# Designing a nanobody against the UPF0102 protein H9784_07385

The target is H9784_07385, a UPF0102 protein from Desulfovibrio; the sequence shown may be one domain of it.

Target sequence: MRSRPAAGWDNLTRAAARARLGRAGEEAAARYLTDRGFVLLARNWRQGRLELDMVCRDRDTLVFVEVKSRRRDAVARPDEALTPRKRRTLVRAARAWLAATGEWSRPCRFDVVSVLADDTDTLQLEHIPHAFDLDDAGTAVDRGHAPWQPW

Starting nanobody (VHH), 122 residues: QVQLQESGGGLVQAGGSLRLSCAASGTIVNINNMGWYRQAPGKERELVASITSGGITNYADSVKGRFTISRDNAKNTVYLQMNSLKPEDTAVYYCAVEQNPGNNPNILILYWGQGTQVTVSS

Here is the predicted structure of the unmutated complex.
Amino acid sequence: MRSRPAAGWDNLTRAAARARLGRAGEEAAARYLTDRGFVLLARNWRQGRLELDMVCRDRDTLVFVEVKSRRRDAVARPDEALTPRKRRTLVRAARAWLAATGEWSRPCRFDVVSVLADDTDTLQLEHIPHAFDLDDAGTAVDRGHAPWQPW
Amino acid sequence: QVQLQESGGGLVQAGGSLRLSCAASGTIVNINNMGWYRQAPGKERELVASITSGGITNYADSVKGRFTISRDNAKNTVYLQMNSLKPEDTAVYYCAVEQNPGNNPNILILYWGQGTQVTVSS
């Protein structure tokens, strides 16, 4: 056997590497947040096609956390990688979580945890609080905006 | 950059003791948490113990009462005293250090050592 399998083999190897990075990033983010007093309420929550990486509570505020993991050679800023479409999808998932749990009375927000890995297994995490909320999906906020009832 | 140098691993009989050391060097400002993880073959890396700069410790349930973590802030060195060792403690032990550059609580860098082998024979 002198040749490797076609592109499918390379794709499987790359997919396994991406899955390992994704799991490592989520574990690091969960530890980072809980070490800072966040209470982890849900991880990898799903309802149909709706997904939330993490749901936390920071004191009285519900925090929906998107974890983004990448290698150091990426040039895009983490918050710039969330398209308006992705933000709308996350808002729908958050509303579904609120409906399922009944937690409508708490203020809520969306945070991003950016995880940057290098080839020495060093992870750099950046927590971007207030990355967006329900009324500014698709735009950035220049000041903290915390709609206490974000539906 | 932070560099970590581990030492103290080796082969020991069940019931024995080992003391691991890990010295942090380089750009060592804002080193908040230090700790030890371990990874046995075919298993995921797991937290063994951690300690804050103020001395608050956390232990995995499997090592409570047998392992003691300590640190010397002046030397930026973390230690793991491992007593009453069992064959299931056999693993590569990794030093881990958490840094908040620029005193920014929103940025964390997690550094790993190269690992030191601990083997507990029955």
């Amino acid at each position: 056997m002198r040749s490797r399998p076609a592109a499918g083999w390379d794709n499987l190897t790359r997919a396994a590497a991406r899955a390992r990075l994704g799991r490592a990033g989520e574990e690091a983010a969960a530890r980072y947040l809980t070490d800072r007093g966040f209470v982890l309420l849900a991880r990898n929550w799903r309802q149909g096609r709706l997904e939330l990486d993490m749901v936390c509570r920071d004191r009285d505020t519900l925090v929906f956390v998107e974890v983004k993991s990448r290698r150091r050679d990426a040039v895009a800023r983490p918050d710039e990688a969330l398209t308006p479409r992705k933000r709308r999808t996350l808002v729908r998932a958050a509303r579904a979580w609120l409906a399922a749990t009944g937690e409508w009375s708490r203020p809520c927000r969306f945070d991003v945890v950016s995880v940057l890995a290098d080839d020495t297994d060093t992870l750099q995490l950046e927590h971007i609080p207030h990355a967006f909320d329900l009324d500014d999906a698709g735009t950035a906020v220049d000041r903290g905006h915390a709609p206490w009832q974000p539906w | 950059q932070v560099q970590l140098q581990e030492s103290g691993g080796g082969l020991v009989q069940a019931g024995g003791s080992l003391r691991l050391s890990c010295a942090a060097s380089g750009t060592i400002v804002n080193i908040n948490n230090m700790g030890w993880y371990r990874q046995a073959p075919g298993k995921e890396r797991e937290l063994v113990a951690s300690i804050t700069s103020g001395g608050i410790t956390n232990y995995a349930d499997s090592v409570k009462g047998r392992f003691t973590i300590s640190r010397d802030n002046a030397k930026n060195t973390v230690y793991l005293q491992m007593n009453s060792l069992k064959p299931e403690d056999t693993a590569v032990y990794y030093c881990a250090v958490e840094q908040n550059p620029g005193n920014n609580p929103n940025i964390l860098i997690l550094y790993w050592g190269q690992g030191t082998q601990v083997t507990v024979s029955s």

The site combines a helical surface, including target R23, A28, R31, Y32, D35 and R36, with a strand running from target D121 to H127. The binder's CDR3 loop pairs with that strand, backbone to backbone.

All structures and effects on binding here are computer predictions, not measurements. Numbering is sequential along each chain, without an antibody scheme. Replacements are always in the binder, and each mutant is built on and compared with the current lead, initially the starting nanobody.

## Mutant 1

What do N106→S and L110→I do? These CDR3 residues form backbone hydrogen bonds with target H127 and L123, respectively, and pack against them. N106 also touches target P129.

Result: Predicted affinity is lower, and the binder cannot be placed reliably. Disturbing both ends of the strand pairing may be the cause.

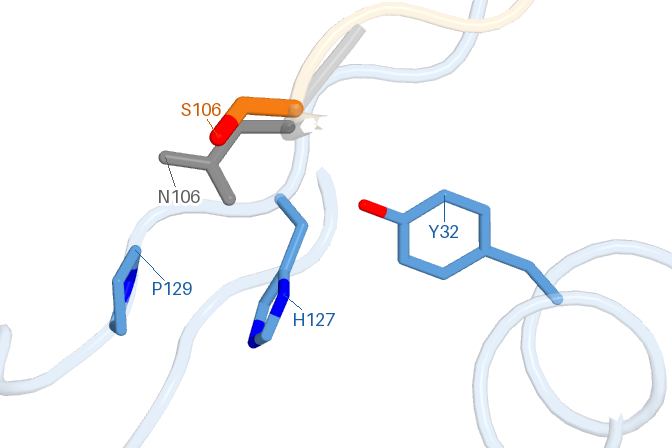
N106→S beside target Y32, H127 and P129, with the old side chain gray, the new one orange and the target's residues blue. Throughout, dashed lines are the polar contacts of just the one model drawn; the text goes by what most predictions agree on, which may be fewer bonds.

## Mutant 2

How do S50→Y, P105→Y and N106→L fare? S50 in CDR2 has no lasting contact. The backbone of P105 hydrogen-bonds to target Y32 and R36, while N106 pairs with target H127.

Result: Predicted affinity is much lower, with no dependable pose. Losing proline's rigidity or adding bulk could distort CDR3.

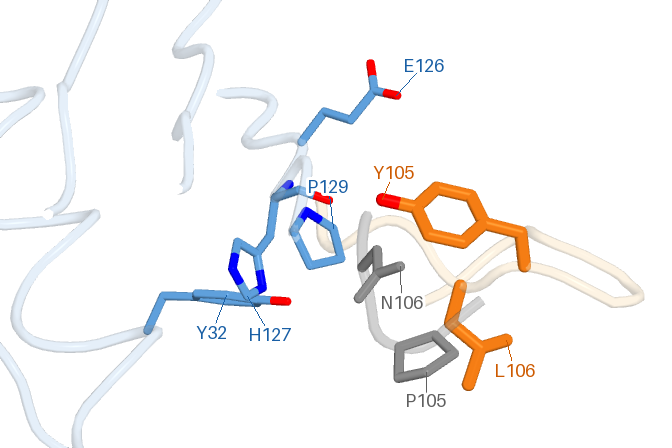
N106→L and P105→Y, overlaid on the earlier pose, near target Y32, H127 and P129.

## Mutant 3

What happens with Y111→H alone? This CDR3 tyrosine rests against target T122.

Result: The mutant has much lower predicted affinity and an uncertain position. Histidine's smaller, more polar ring may pack less well, either against the target or within the nanobody.

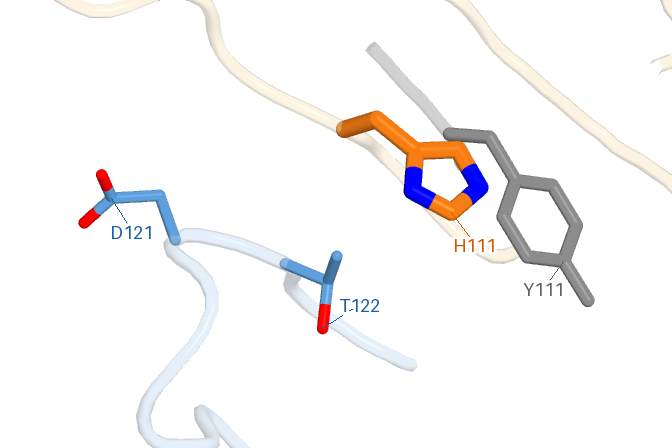
Y111→H beside target D121 and T122.

## Mutant 4

What follows from E98→D and I109→T in CDR3? E98 forms a salt bridge with target R31, close to the like-charged target D35. I109 packs against target Q124.

Result: Affinity is predicted to be far lower, and no clear pose emerges. Aspartate keeps the charge but has less reach, which may matter, though the threonine could also contribute.

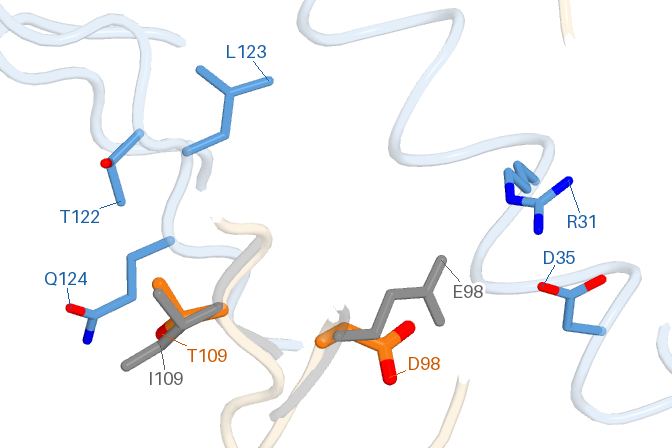
E98→D and I109→T, overlaid on the earlier pose, near target R31, D35 and Q124.

## Mutant 5

What about S50→G and N100→D? S50 makes no regular contact, and N100 in CDR3 only grazes target R36.

Result: Predicted affinity is lower, and the binding arrangement is unresolved. An acid near an arginine might seem attractive, but these sparse contacts do not explain the outcome.

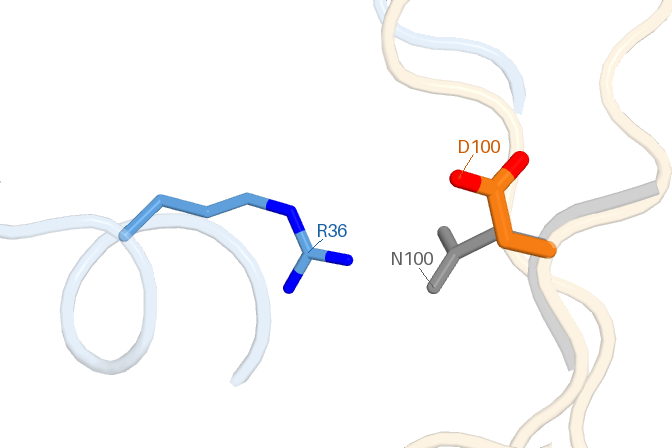
N100→D, overlaid on the earlier pose, near target R36.

## Mutant 6

How do N33→T, L108→V and I109→N act together? N33 in CDR1 brushes target D35. In CDR3, L108 packs against target Y32 and L125 and pairs with the latter's backbone, while I109 touches target Q124.

Result: Predicted affinity is higher, making this the current lead. V108 retains leucine's contacts, N109 hydrogen-bonds to target Q124, and T33 has no stable partner. The pose shifts: E98 gains a salt bridge with target R36, V97's backbone bonds to target R31, and L110 meets target A28.

Valine favors strands and asparagine suits a polar neighbor, so both plausibly help, but neither is tested alone.

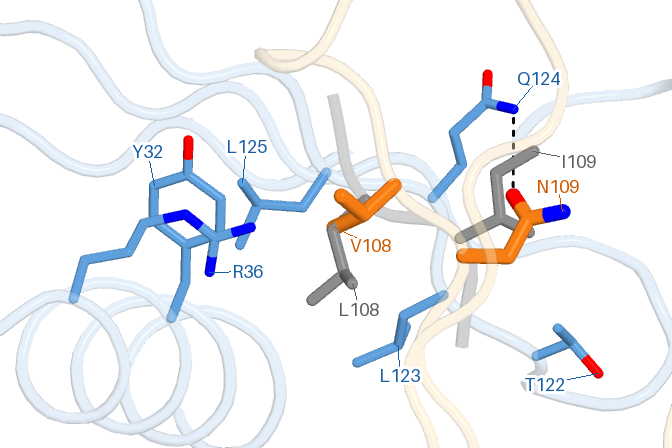
L108→V and I109→N beside target Y32, Q124 and L125.

## Mutant 7

Does N100→T matter? In the current lead, N100 has no persistent contact with the target.

Result: This replacement gives higher predicted affinity and is carried forward. T100 makes no steady contact either. Elsewhere, T33 gains a hydrogen bond to target D35, framework E44 a salt bridge with target R23, and L110 packing against target L123. Y37, V97 and L110 lose contacts with target R31. The benefit seems indirect, perhaps through the shape of CDR3.

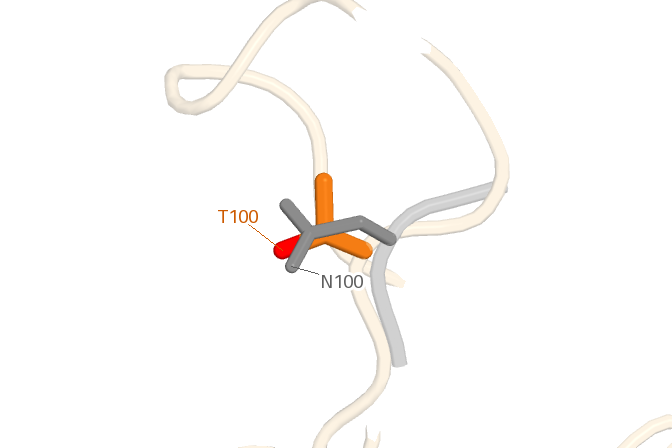
N100→T, with no target residue close enough to be drawn.

## Mutant 8

What is the effect of I56→S and L110→I? I56 in CDR2 has no regular partner. L110 packs against target A28 and L123 and pairs with the latter's backbone.

Result: Predicted affinity is higher, and both replacements enter the current lead. I110 keeps the backbone bond but loses the packing, and S56 makes no lasting contact, so contacts do not explain the gain. Isoleucine's strand preference could help, although L110→I also appears in mutant 1, with a different background and partner replacement.

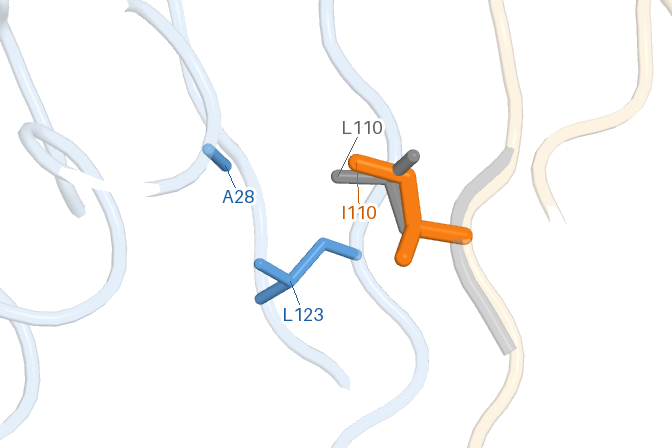
L110→I beside target A28 and L123.

## Mutant 9

How does the binder respond to E98→D and N106→G? E98 now forms its salt bridge with target R36, still near target D35. N106 packs and pairs with target H127.

Result: Much lower affinity is predicted, without a trustworthy pose. Glycine may loosen the loop while the shorter acid struggles to reach target R36.

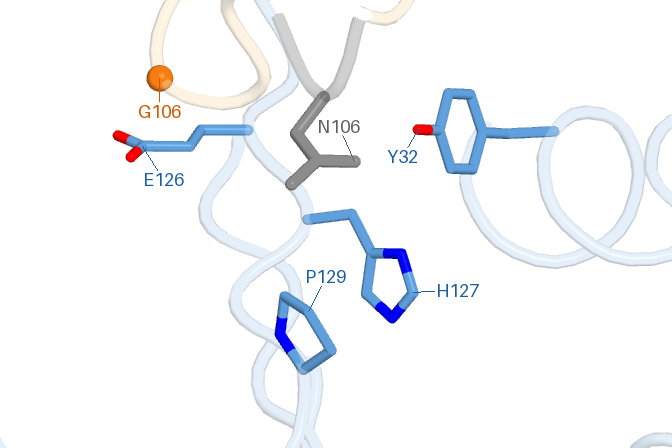
N106→G, overlaid on the earlier pose, near target Y32, H127 and P129.

## Mutant 10

What if E98→D accompanies I110→V? E98 bridges to target R36, and I110 shares a backbone hydrogen bond with target L123.

Result: Predicted affinity is far lower, and placement is uncertain. Valine could make the same backbone bond, so the shorter acid is the likelier cause.

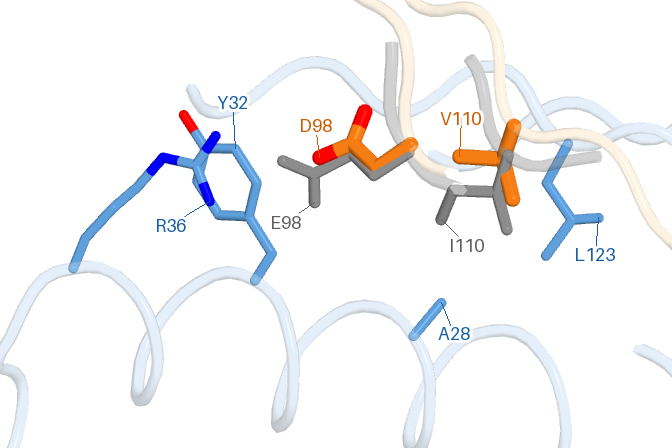
I110→V and E98→D, overlaid on the earlier pose, near target A28, R36 and L123.

## Mutant 11

What comes of I28→G with E98→D? I28 in CDR1 has no steady contact, whereas E98 reaches target R36.

Result: The pair gives much lower predicted affinity. The pose shifts, and D98 bridges to target R31 instead, remaining near target D35. G28 finds no partner. This suggests that the acid's length matters as well as its charge, though glycine could also unsettle CDR1.

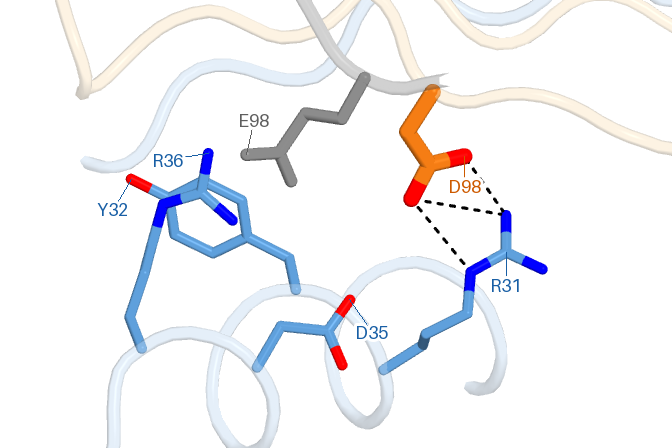
E98→D among target R31, Y32, D35 and R36.

## Mutant 12

What does N106→P do by itself? N106 lies against target H127, joined by a backbone hydrogen bond.

Result: Predicted affinity is far lower, with no reliable model of the complex. Proline lacks a backbone NH and restricts the chain's geometry, either of which could disrupt the pairing.

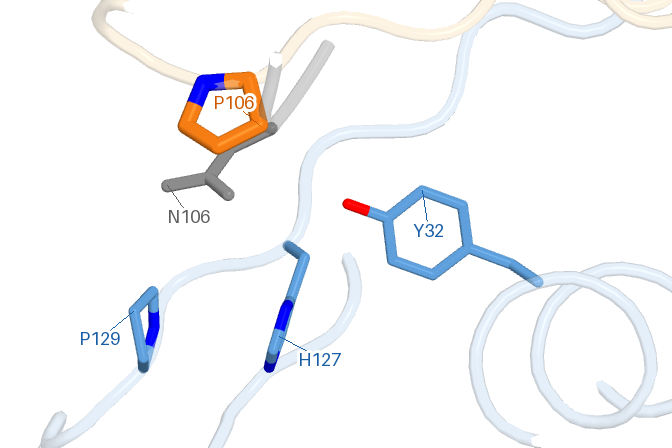
N106→P, overlaid on the earlier pose, near target Y32, H127 and P129.

## Mutant 13

How do N32→D, E98→D and I110→V combine? N32 in CDR1 grazes target R36, E98 forms a salt bridge with it, and I110 pairs with target L123.

Result: Affinity comes out much lower in the prediction. D32 has no steady partner, and D98 switches to target R31, against which Y37 now packs. V110 keeps the backbone bond and packs against target L123.

However, P105 loses its bond to target Y32, and N106 and V108 lose their packing against target H127 and L125, respectively. CDR3 appears less well seated.

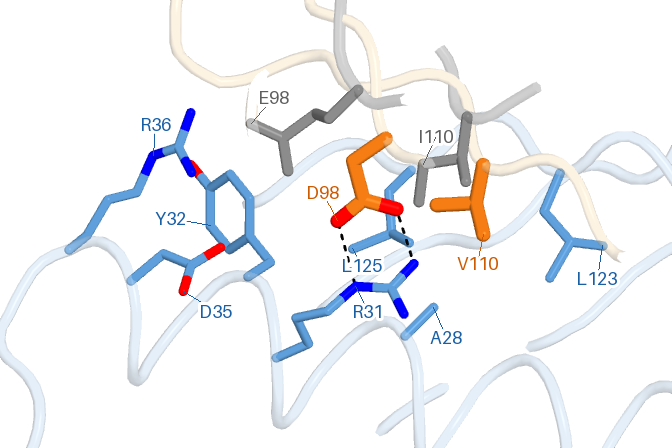
I110→V and E98→D near target R31, D35, R36 and L123.

## Mutant 14

What about N32→D, N104→R and I110→V? N32 lightly touches target R36, N104 in CDR3 has no consistent contact, and I110 pairs with target L123.

Result: Predicted affinity is much lower, and the pose is undetermined. The new charges might disturb the loops, but valine cannot be ruled out.

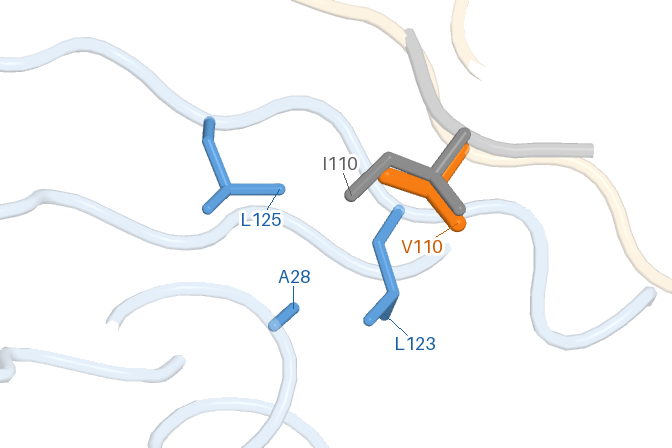
I110→V beside target A28, L123 and L125.

## Mutant 15

How do N32→S, N106→S and V108→T fare? N32 skims target R36, N106 pairs with target H127, and V108 packs against target Y32 and L125.

Result: The prediction is for far lower affinity, with no convincing pose. Threonine resembles valine in shape but brings a hydroxyl to a hydrophobic contact, one possible cause among the three replacements.

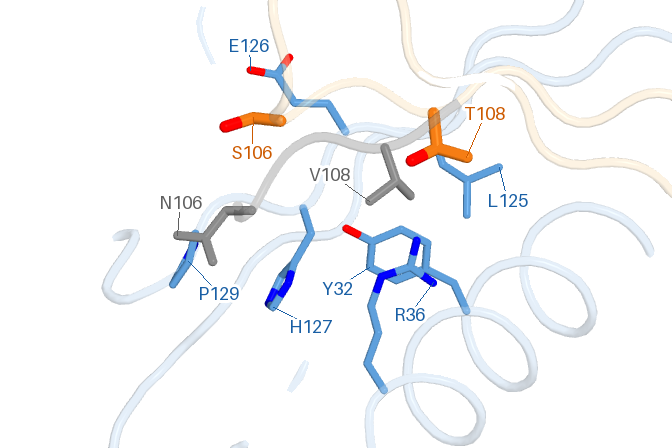
V108→T and N106→S near target Y32, L125 and H127.

## Mutant 16

What follows from S50→K, V108→I and I110→L? S50 only brushes target D35. V108 packs against target Y32 and L125, and V108 and I110 both pair with the target strand.

Result: Predicted affinity is lower, despite several new contacts. K50 forms a salt bridge with target D35, I108 keeps valine's contacts, and L110 adds packing against target A28 and R31. Binder Q1, Y37 and R45 gain contacts with target D118, R31 and E27, respectively.

Meanwhile, T33 loses its hold on target D35, and E44 stops packing against target R23. Lysine may displace T33, trading one interaction for another.

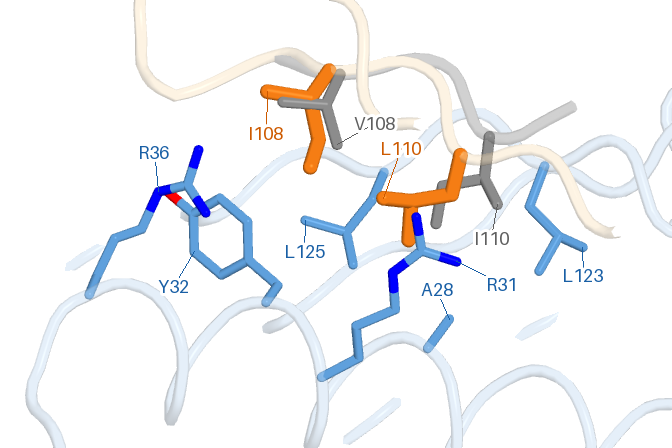
V108→I and I110→L near target A28, R31, Y32, L123 and L125.

## The best design

Mutant 8 is the best overall, with much higher predicted affinity than the start and a confidently modelled interface. It carries N33→T, I56→S, N100→T, L108→V, I109→N and L110→I.

Final sequence: QVQLQESGGGLVQAGGSLRLSCAASGTIVNINTMGWYRQAPGKERELVASITSGGSTNYADSVKGRFTISRDNAKNTVYLQMNSLKPEDTAVYYCAVEQTPGNNPNIVNIYWGQGTQVTVSS

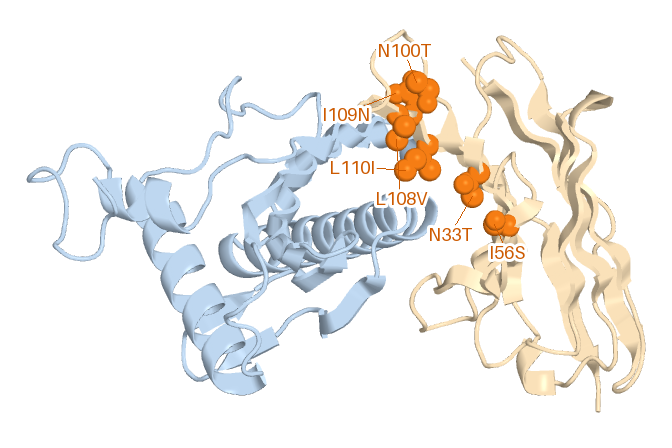
The final complex, with the target pale blue, the binder pale orange and side chains that differ from the start as orange spheres.

## What this target wants

The predictions favor a CDR3 that pairs with the target strand, through backbone bonds from N106, V108 and I110 to target H127, L125 and L123. They favor a compact hydrophobic side chain at binder 108 against target Y32 and L125, a hydrogen-bonding one at 109 facing target Q124, and tyrosine at 111 against target T122. Binder I107 adds packing against target Q124 and E126.

On the helical surface, the favored design has E98 reaching target R36, T33 bonding to target D35, E44 bridging to target R23, and P105's backbone bonding to target Y32. Binder L47 and T52 pack against target R31 and D35, respectively. Threonine is preferred to asparagine at binder 100, despite making no steady contact.

In the binder, the predictions argue against histidine at 111 and proline at 106. Every mutant that replaces N106 or carries E98→D or I110→V also has lower predicted affinity, although, apart from N106→P, these replacements always come with others.